# A minibinder interface with a DUF2795 domain

The target is a DUF2795 domain-containing protein from Methanomicrobiales.

Target sequence: MKAGEIEEKETGTTAGLTVRHLSAADLQVNLKGIDYPAGRQDLIDQARKNGASEDVITAIEGFSDRTYHSAADVSTEFGKVR

Starting binder: SKYLELIEDVEASFVIIEQPPDDDESVIEIFKKYSSKELISVMKIVKKEEGIDEKIYKKALSIVRKMN

Backbone model:
Amino acid sequence: MKAGEIEEKETGTTAGLTVRHLSAADLQVNLKGIDYPAGRQDLIDQARKNGASEDVITAIEGFSDRTYHSAADVSTEFGKVR
Amino acid sequence: SKYLELIEDVEASFVIIEQPPDDDESVIEIFKKYSSKELISVMKIVKKEEGIDEKIYKKALSIVRKMN
């Protein structure tokens, strides 16, 4: 449960057992060790190396096939495709 | 929703900070989408709810203050 009034009033904050929700933070964890600039395939390769689930891979496969220049670039792309 | 995006962006930024090398530029790029008040408010909530290390939280706070 989130404690602040500025967050949405859902009890839908996951307790870590809900595998349907993929957050921007989850994505960045799965890209540990990535070197930018990186293409979409490089992101996939790094995520696989880190043991990412198929949900993560599927999400990255939905990204535009272009060069990503920073973690911010990847986070912005994720927001667009979610 | 924009509020959910803010929460997710704050969470992602903490992960970026946690995992050097220093990528302050990515955190700044993410944070500039929001006001300092929004950021600080959500950062406090996420820190408490997710148990974010004080060092990571203080680094994020310092970045917000540099932007203003």
């Amino acid at each position: 449960m989130k404690a602040g009034e500025i967050e949405e009033k859902e009890t839908g904050t996951t307790a870590g057992l809900t595998v349907r929700h993929l957050s921007a933070a989850d994505l960045q964890v799965n890209l540990k060790g990535i070197d930018y600039p990186a293409g979409r395939q490089d992101l996939i390769d790094q995520a696989r190396k880190n043991g990412a689930s198929e949900d993560v891979i599927t999400a990255i496969e939905g990204f535009s096939d272009r060069t990503y220049h920073s973690a911010a670039d990847v986070s912005t792309e994720f927001g667009k495709v979610r | 929703s924009k509020y959910l995006e803010l929460i997710e962006d704050v969470e992602a930024s903490f992960v970026i900070i946690e995992q050097p090398p220093d990528d302050d530029e990515s955190v700044i790029e993410i944070f500039k989408k929001y006001s300092s008040k929004e950021l600080i408010s959500v950062m406090k909530i996420v820190k408490k709810e997710e148990g974010i290390d004080e060092k990571i939280y203080k680094k994020a706070l310092s970045i917000v203050r540099k932007m203003n």

All structures and outcomes described here come from computational prediction of the interface, not from measurement.

## The binder's helices

The A12F/E49A pair of changes is predicted to disfavor binding relative to the starting design, which serves as the reference until a mutant betters it. The binder's Ala12 rests on the target's Ala24, while its Glu49 only grazes the target. The mutant has no reliable docked position. Phenylalanine may be too large for a close fit between alanines, though the two changes cannot be separated.

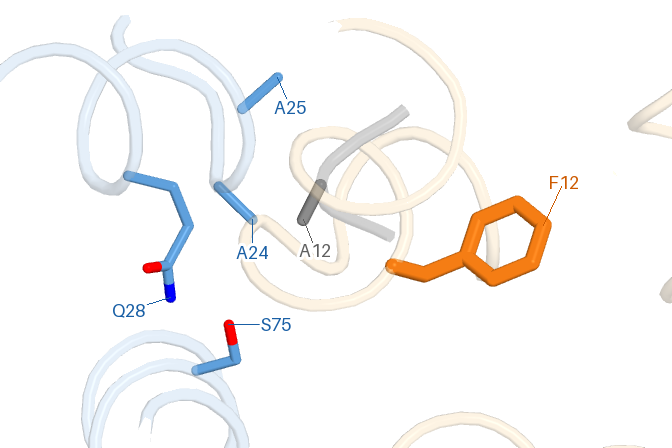
A12F overlaid on the reference pose, with the old side chain gray, the new one orange, and target residues Ala24, Ala25, Gln28 and Ser75 blue. In every panel, a dashed line is a polar contact in that particular model; the text counts only contacts that most of the models share.

Modelled with the target, Y3D/E11G/E29I/E38P seems a weaker binder than the reference. Of these binder residues, only Glu29 makes substantial contact, against the target's Ala72. The mutant cannot be placed with confidence, perhaps because glycine in helix 1 and proline in helix 3 unsettle the fold.

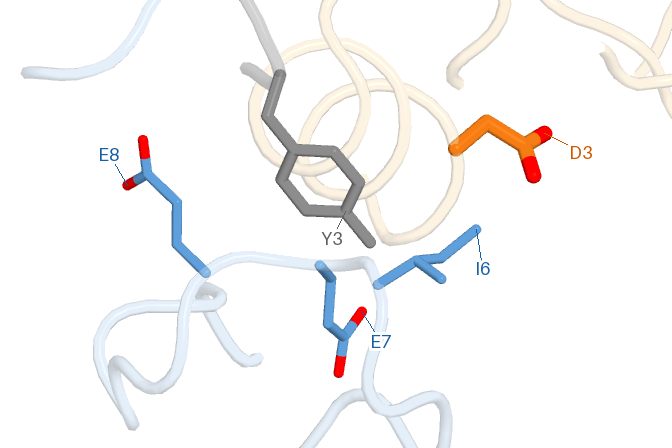
Y3D overlaid on the reference pose, near target residues Ile6, Glu7 and Glu8.

D23E/S26Q is expected to bind more loosely than the reference. The binder's Ser26, in helix 2, lies against the target's Ala71 and Ala72 and hydrogen-bonds to their backbone. Such bonds suit a short polar side chain, and glutamine may overreach. The mutant, which also lengthens the binder's lightly engaged Asp23, yields no dependable complex.

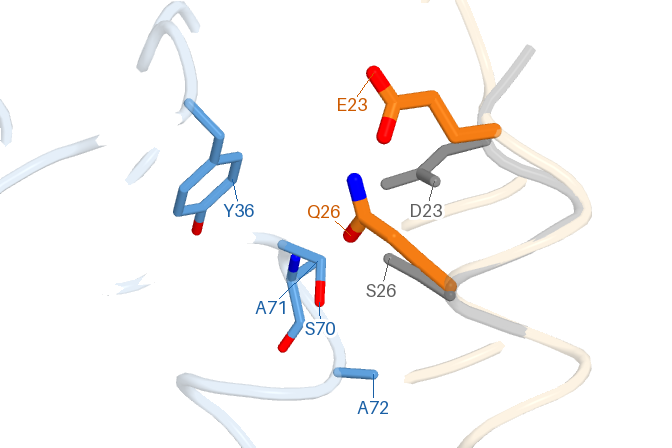
S26Q and D23E overlaid on the reference pose, with target residues Tyr36, Ser70, Ala71 and Ala72.

The S13G/I17L/D24K/I45E mutant is predicted to be a far stronger binder and becomes the reference. None of these positions holds a steady target contact before or after, so direct contacts do not explain the gain. The binder shifts on the target, however, which suggests an indirect effect on how its helices are presented.

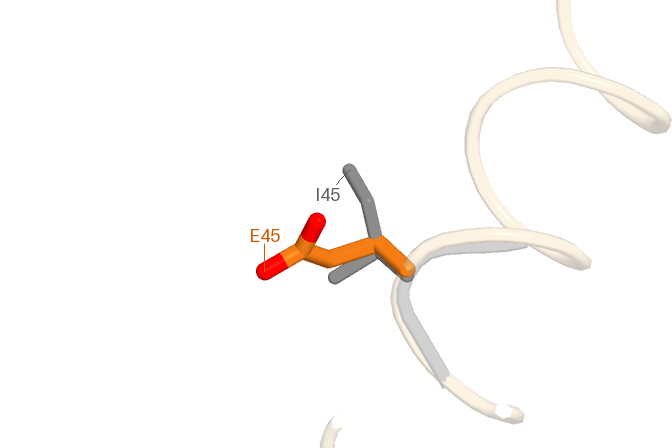
I45E, with the old binder overlaid on the new pose and no target residue near enough to draw.

## The face of helix 1

With E8I/E11I/V15L/I16M, predicted affinity falls sharply. In the new reference, the binder's Glu8 leans on the target's Ser23 and forms a salt bridge with Arg82. The binder's Val15 meets target Gln28 and Val29, and its Ile16 meets Gln28 and Ala71. No trustworthy pose remains, plausibly because isoleucine cannot pair with arginine and the nonpolar patch is reshaped as well.

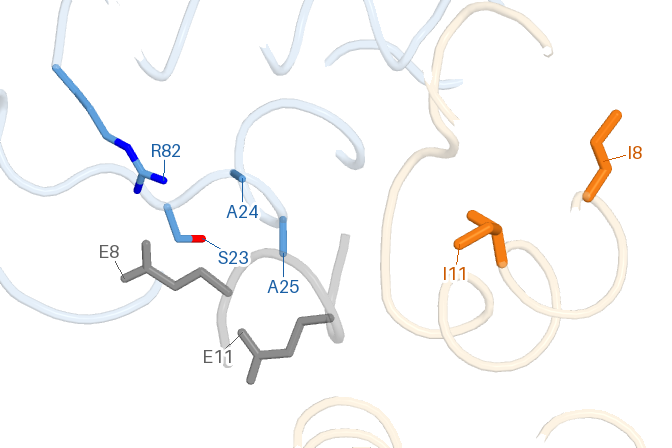
E8I and E11I overlaid on the reference pose, with target residues Ser23, Ala24, Ala25 and Arg82.

Against the reference, E5K/D9S/A12P/E29R is computed to be much weaker. The binder's Ala12 nestles against the target's Ala24 and Ala25, and proline there could kink the helix. The E5K change also puts positive charge near the target's Arg82. Either might contribute to the absence of a convincing pose.

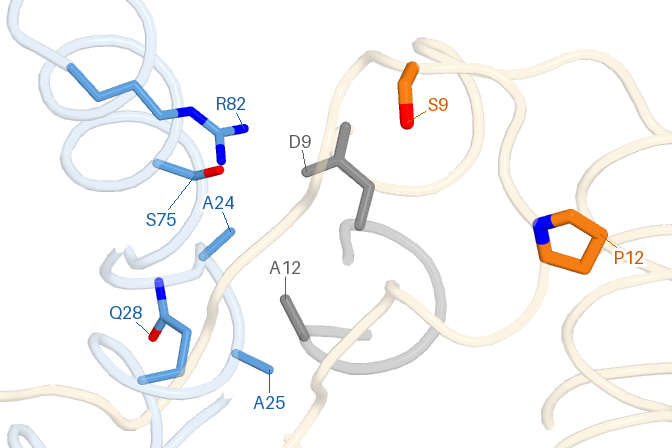
A12P and D9S overlaid on the reference pose, with target residues Ala24, Ala25, Gln28, Ser75 and Arg82.

E5R/E8Q/I16V/E18R is predicted to disfavor binding strongly, and its placement is uncertain. Glutamine keeps the size of the binder's Glu8 but lacks the charge for a salt bridge, and valine shortens the reach of Ile16. The new arginines replace glutamates that brush the target's Arg82 and Lys32, so repulsion may add to the loss.

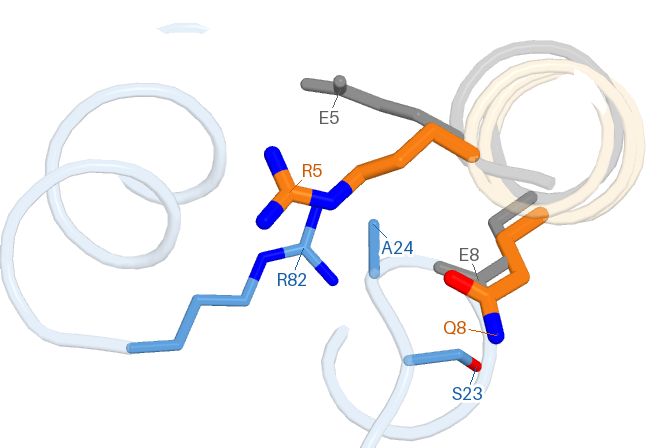
E8Q and E5R beside target residues Ser23, Ala24 and Arg82.

In the modelled complex, D9N/E50K appears a stronger binder, and both changes pass into the reference. The binder's Asn9 skims the target's Ala24 and Ser75 just as aspartate does, and position 50 stays clear of the interface. A neutral amide may be cheaper to shield from water than a carboxylate, but the contacts reveal no cause.

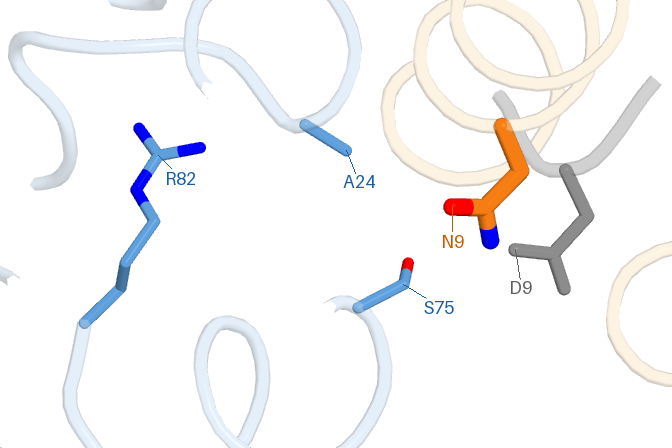
D9N beside target residues Ala24, Ser75 and Arg82.

L4K/A12I/S26N/E29R is expected to bind far more loosely than this reference, with no well-defined complex. It enlarges both Ala12 and Ser26, the small binder residues that approach the target's alanines, and reverses the charge of Glu29 beside target Ala72. Crowding is a reasonable inference, though no single change can be blamed.

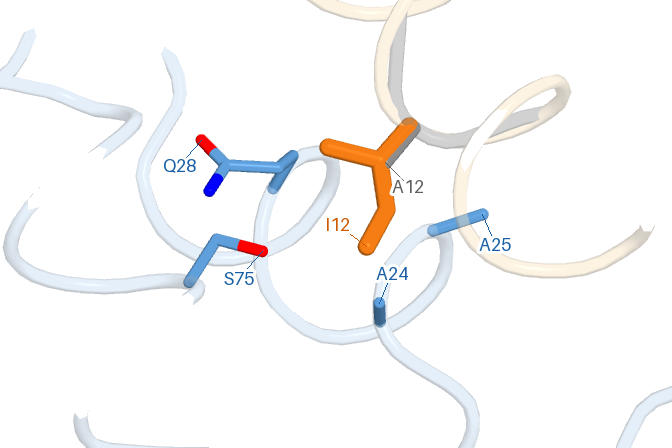
A12I overlaid on the reference pose, with target residues Ala24, Ala25, Gln28 and Ser75.

The N9S/E11T/A12G/Q19E mutant is predicted to be a much weaker binder than the reference. Glycine removes the methyl group that the binder's Ala12 offers to target Ala24 and Ala25, and makes the helix more flexible. Glutamate in place of the binder's Gln19 could in principle attract the target's Lys32, yet no credible pose emerges.

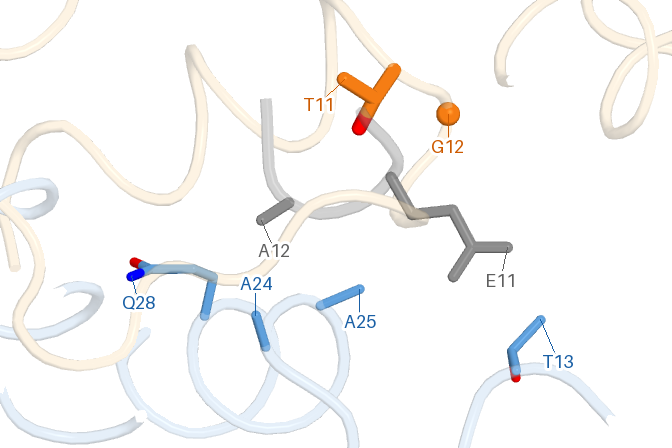
A12G and E11T overlaid on the reference pose, with target residues Thr13, Ala24, Ala25 and Gln28.

With E8S/E11R, computed affinity drops steeply. The binder's Ser8 only grazes the target's Ser23, Ala24 and Ala25, and the salt bridge to Arg82 is gone. Its Arg11 sits more fully against target Ala25 than glutamate does, but this added packing apparently cannot make up for the missing charge pair.

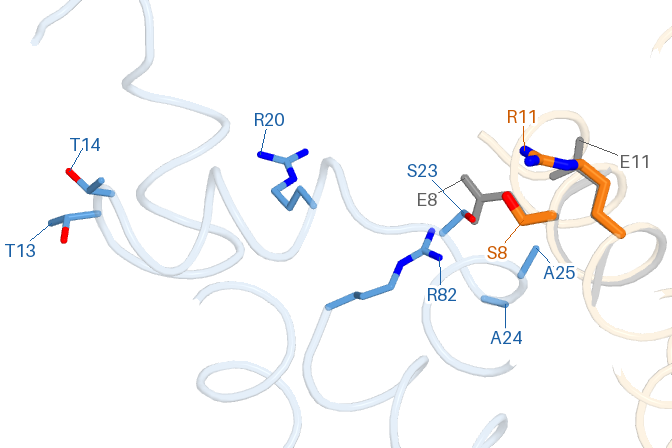
E8S and E11R with target residues including Ser23, Ala24, Ala25 and Arg82.

## The loop and flanking helices

Compared with the reference, Q19Y/D23M is far weaker in the model. The binder's Tyr19 keeps the contact with target Lys32, while its Met23 leaves the edge of target Ser70 and Ala71 to settle on Tyr36. The pose shifts, and the binder's Ser26 loses its hydrogen bond to the backbone of target Ala72. The new nonpolar contact seems to come at the cost of a polar anchor.

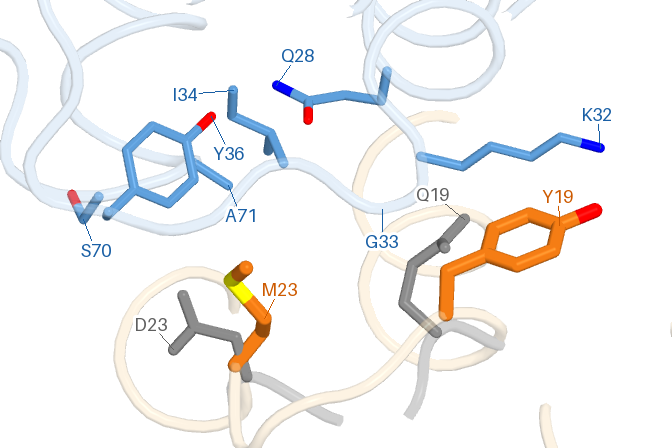
Q19Y and D23M with target residues including Lys32, Tyr36, Ser70 and Ala71.

S1N/E8V is predicted to weigh heavily against binding, and the mutant finds no reliable position on the target. The binder's Ser1 has no lasting contact, so the likelier cause is the loss of Glu8. Valine offers no negative charge to the target's Arg82.

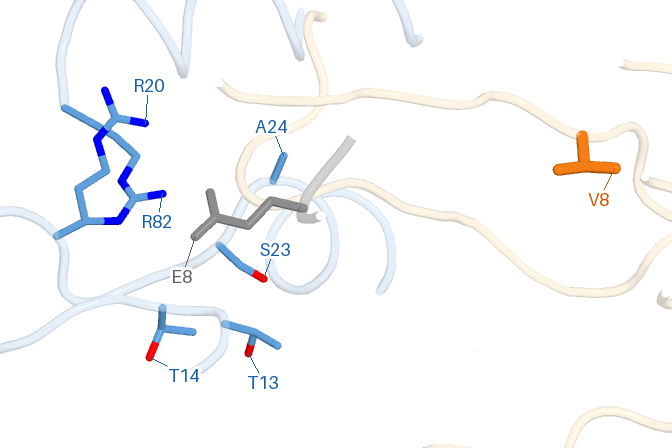
E8V overlaid on the reference pose, with target residues including Ser23, Ala24 and Arg82.

Modelled in complex, I7K/V42A seems a far stronger binder and takes over as the reference. Neither position contacts the target steadily, before or after, but the binder's Glu11 now packs against target Ala25. The changes may adjust how helix 1 sits, although this small difference in contacts hardly accounts for so large a gain.

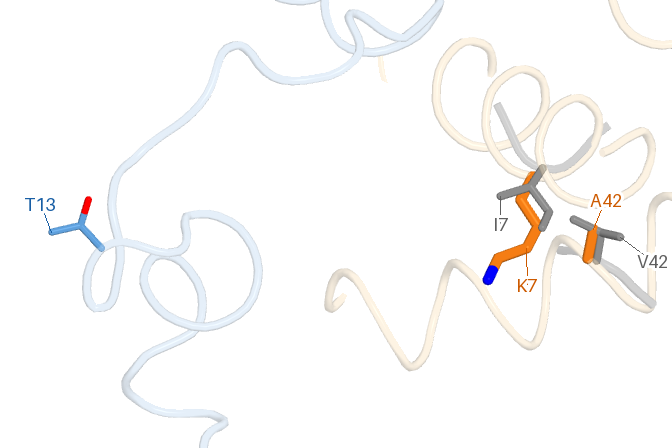
I7K and V42A, with target residue Thr13.

I16Y/I30Y is expected to bind much more loosely than the updated reference. The binder's Ile16 fits against target Gln28 and Ala71, and its Ile30 against Ala72 and Ser75. With tyrosines there, the docking becomes uncertain, suggesting that this close-packed surface lacks room for at least one of the rings.

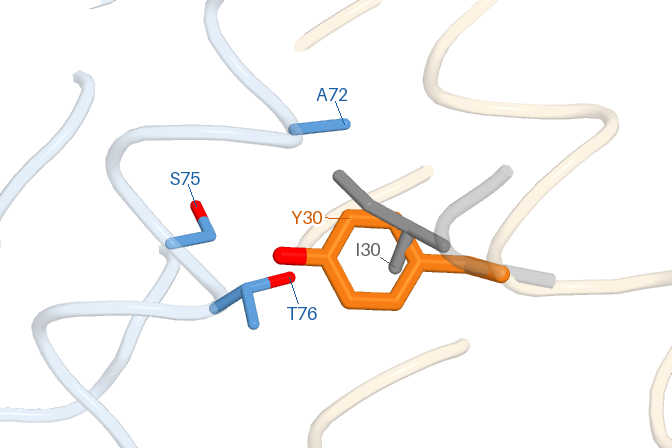
I30Y beside target residues Ala72, Ser75 and Thr76.

The E8R/Q19M mutant is predicted to be far weaker than the reference and has no secure pose. In the reference, the binder's Glu8 hydrogen-bonds to the target's His21 in addition to contacting Ser23 and Arg82. Arginine would turn the salt bridge into repulsion, while methionine removes the binder's amide beside target Lys32.

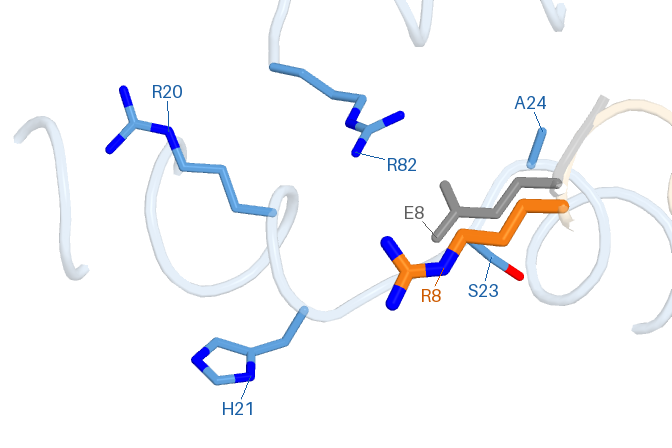
E8R with target residues Arg20, His21, Ser23, Ala24 and Arg82.

With D22P/S62E, predicted affinity stays about the same, and the reference is retained. These binder positions, in the loop and helix 4, make no steady target contact in either form, which is consistent with their tolerance of change.

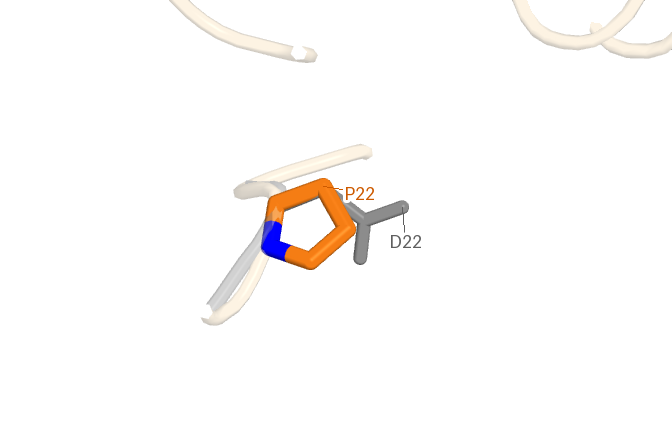
D22P, with no target residue near enough to draw.

## The whole interface

The best design combines I7K/D9N/S13G/I17L/D24K/V42A/I45E/E50K. It has a confidently modelled interface and is predicted to bind far better than the starting design.

Final binder: SKYLELKENVEAGFVILEQPPDDKESVIEIFKKYSSKELISAMKEVKKEKGIDEKIYKKALSIVRKMN

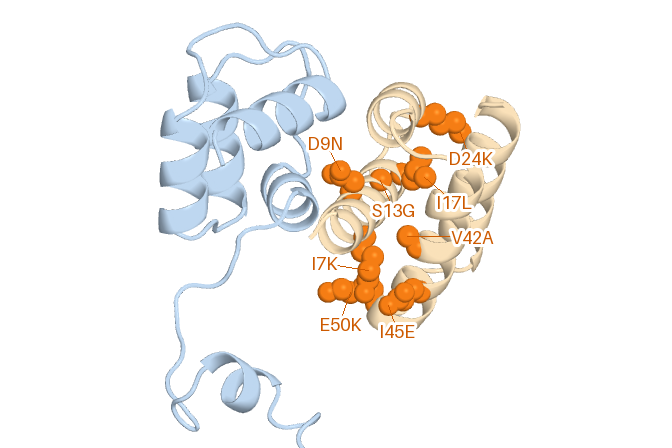
The final complex, with the target pale blue, the binder pale orange and side chains that differ from the start as orange spheres.

The predictions favor a binder with polar anchors on either side of a compact nonpolar patch. One anchor is a glutamate at binder position 8, engaging the target's His21, Ser23 and Arg82. The other is a short hydrogen-bonding serine at position 26, against the backbone of target Ala71 and Ala72.

Between them, the binder's Ala12 supplies a small side chain for target Ala24 and Ala25. Its Val15, Ile16 and Ile30 provide branched aliphatic surfaces for target Gln28, Val29, Ala71, Ala72 and Ser75. The binder's Glu11, Gln19 and Glu29 add polar side chains that pack on target Ala25, Lys32 and Ala72, respectively.

The models argue against removing the negative charge at binder position 8, replacing Ala12, or adding bulk at positions 16, 26 and 30. These are inferences, since every mutant carries multiple changes. The predicted gains all come from keeping the main contact residues and varying positions at the rim of the interface or away from it.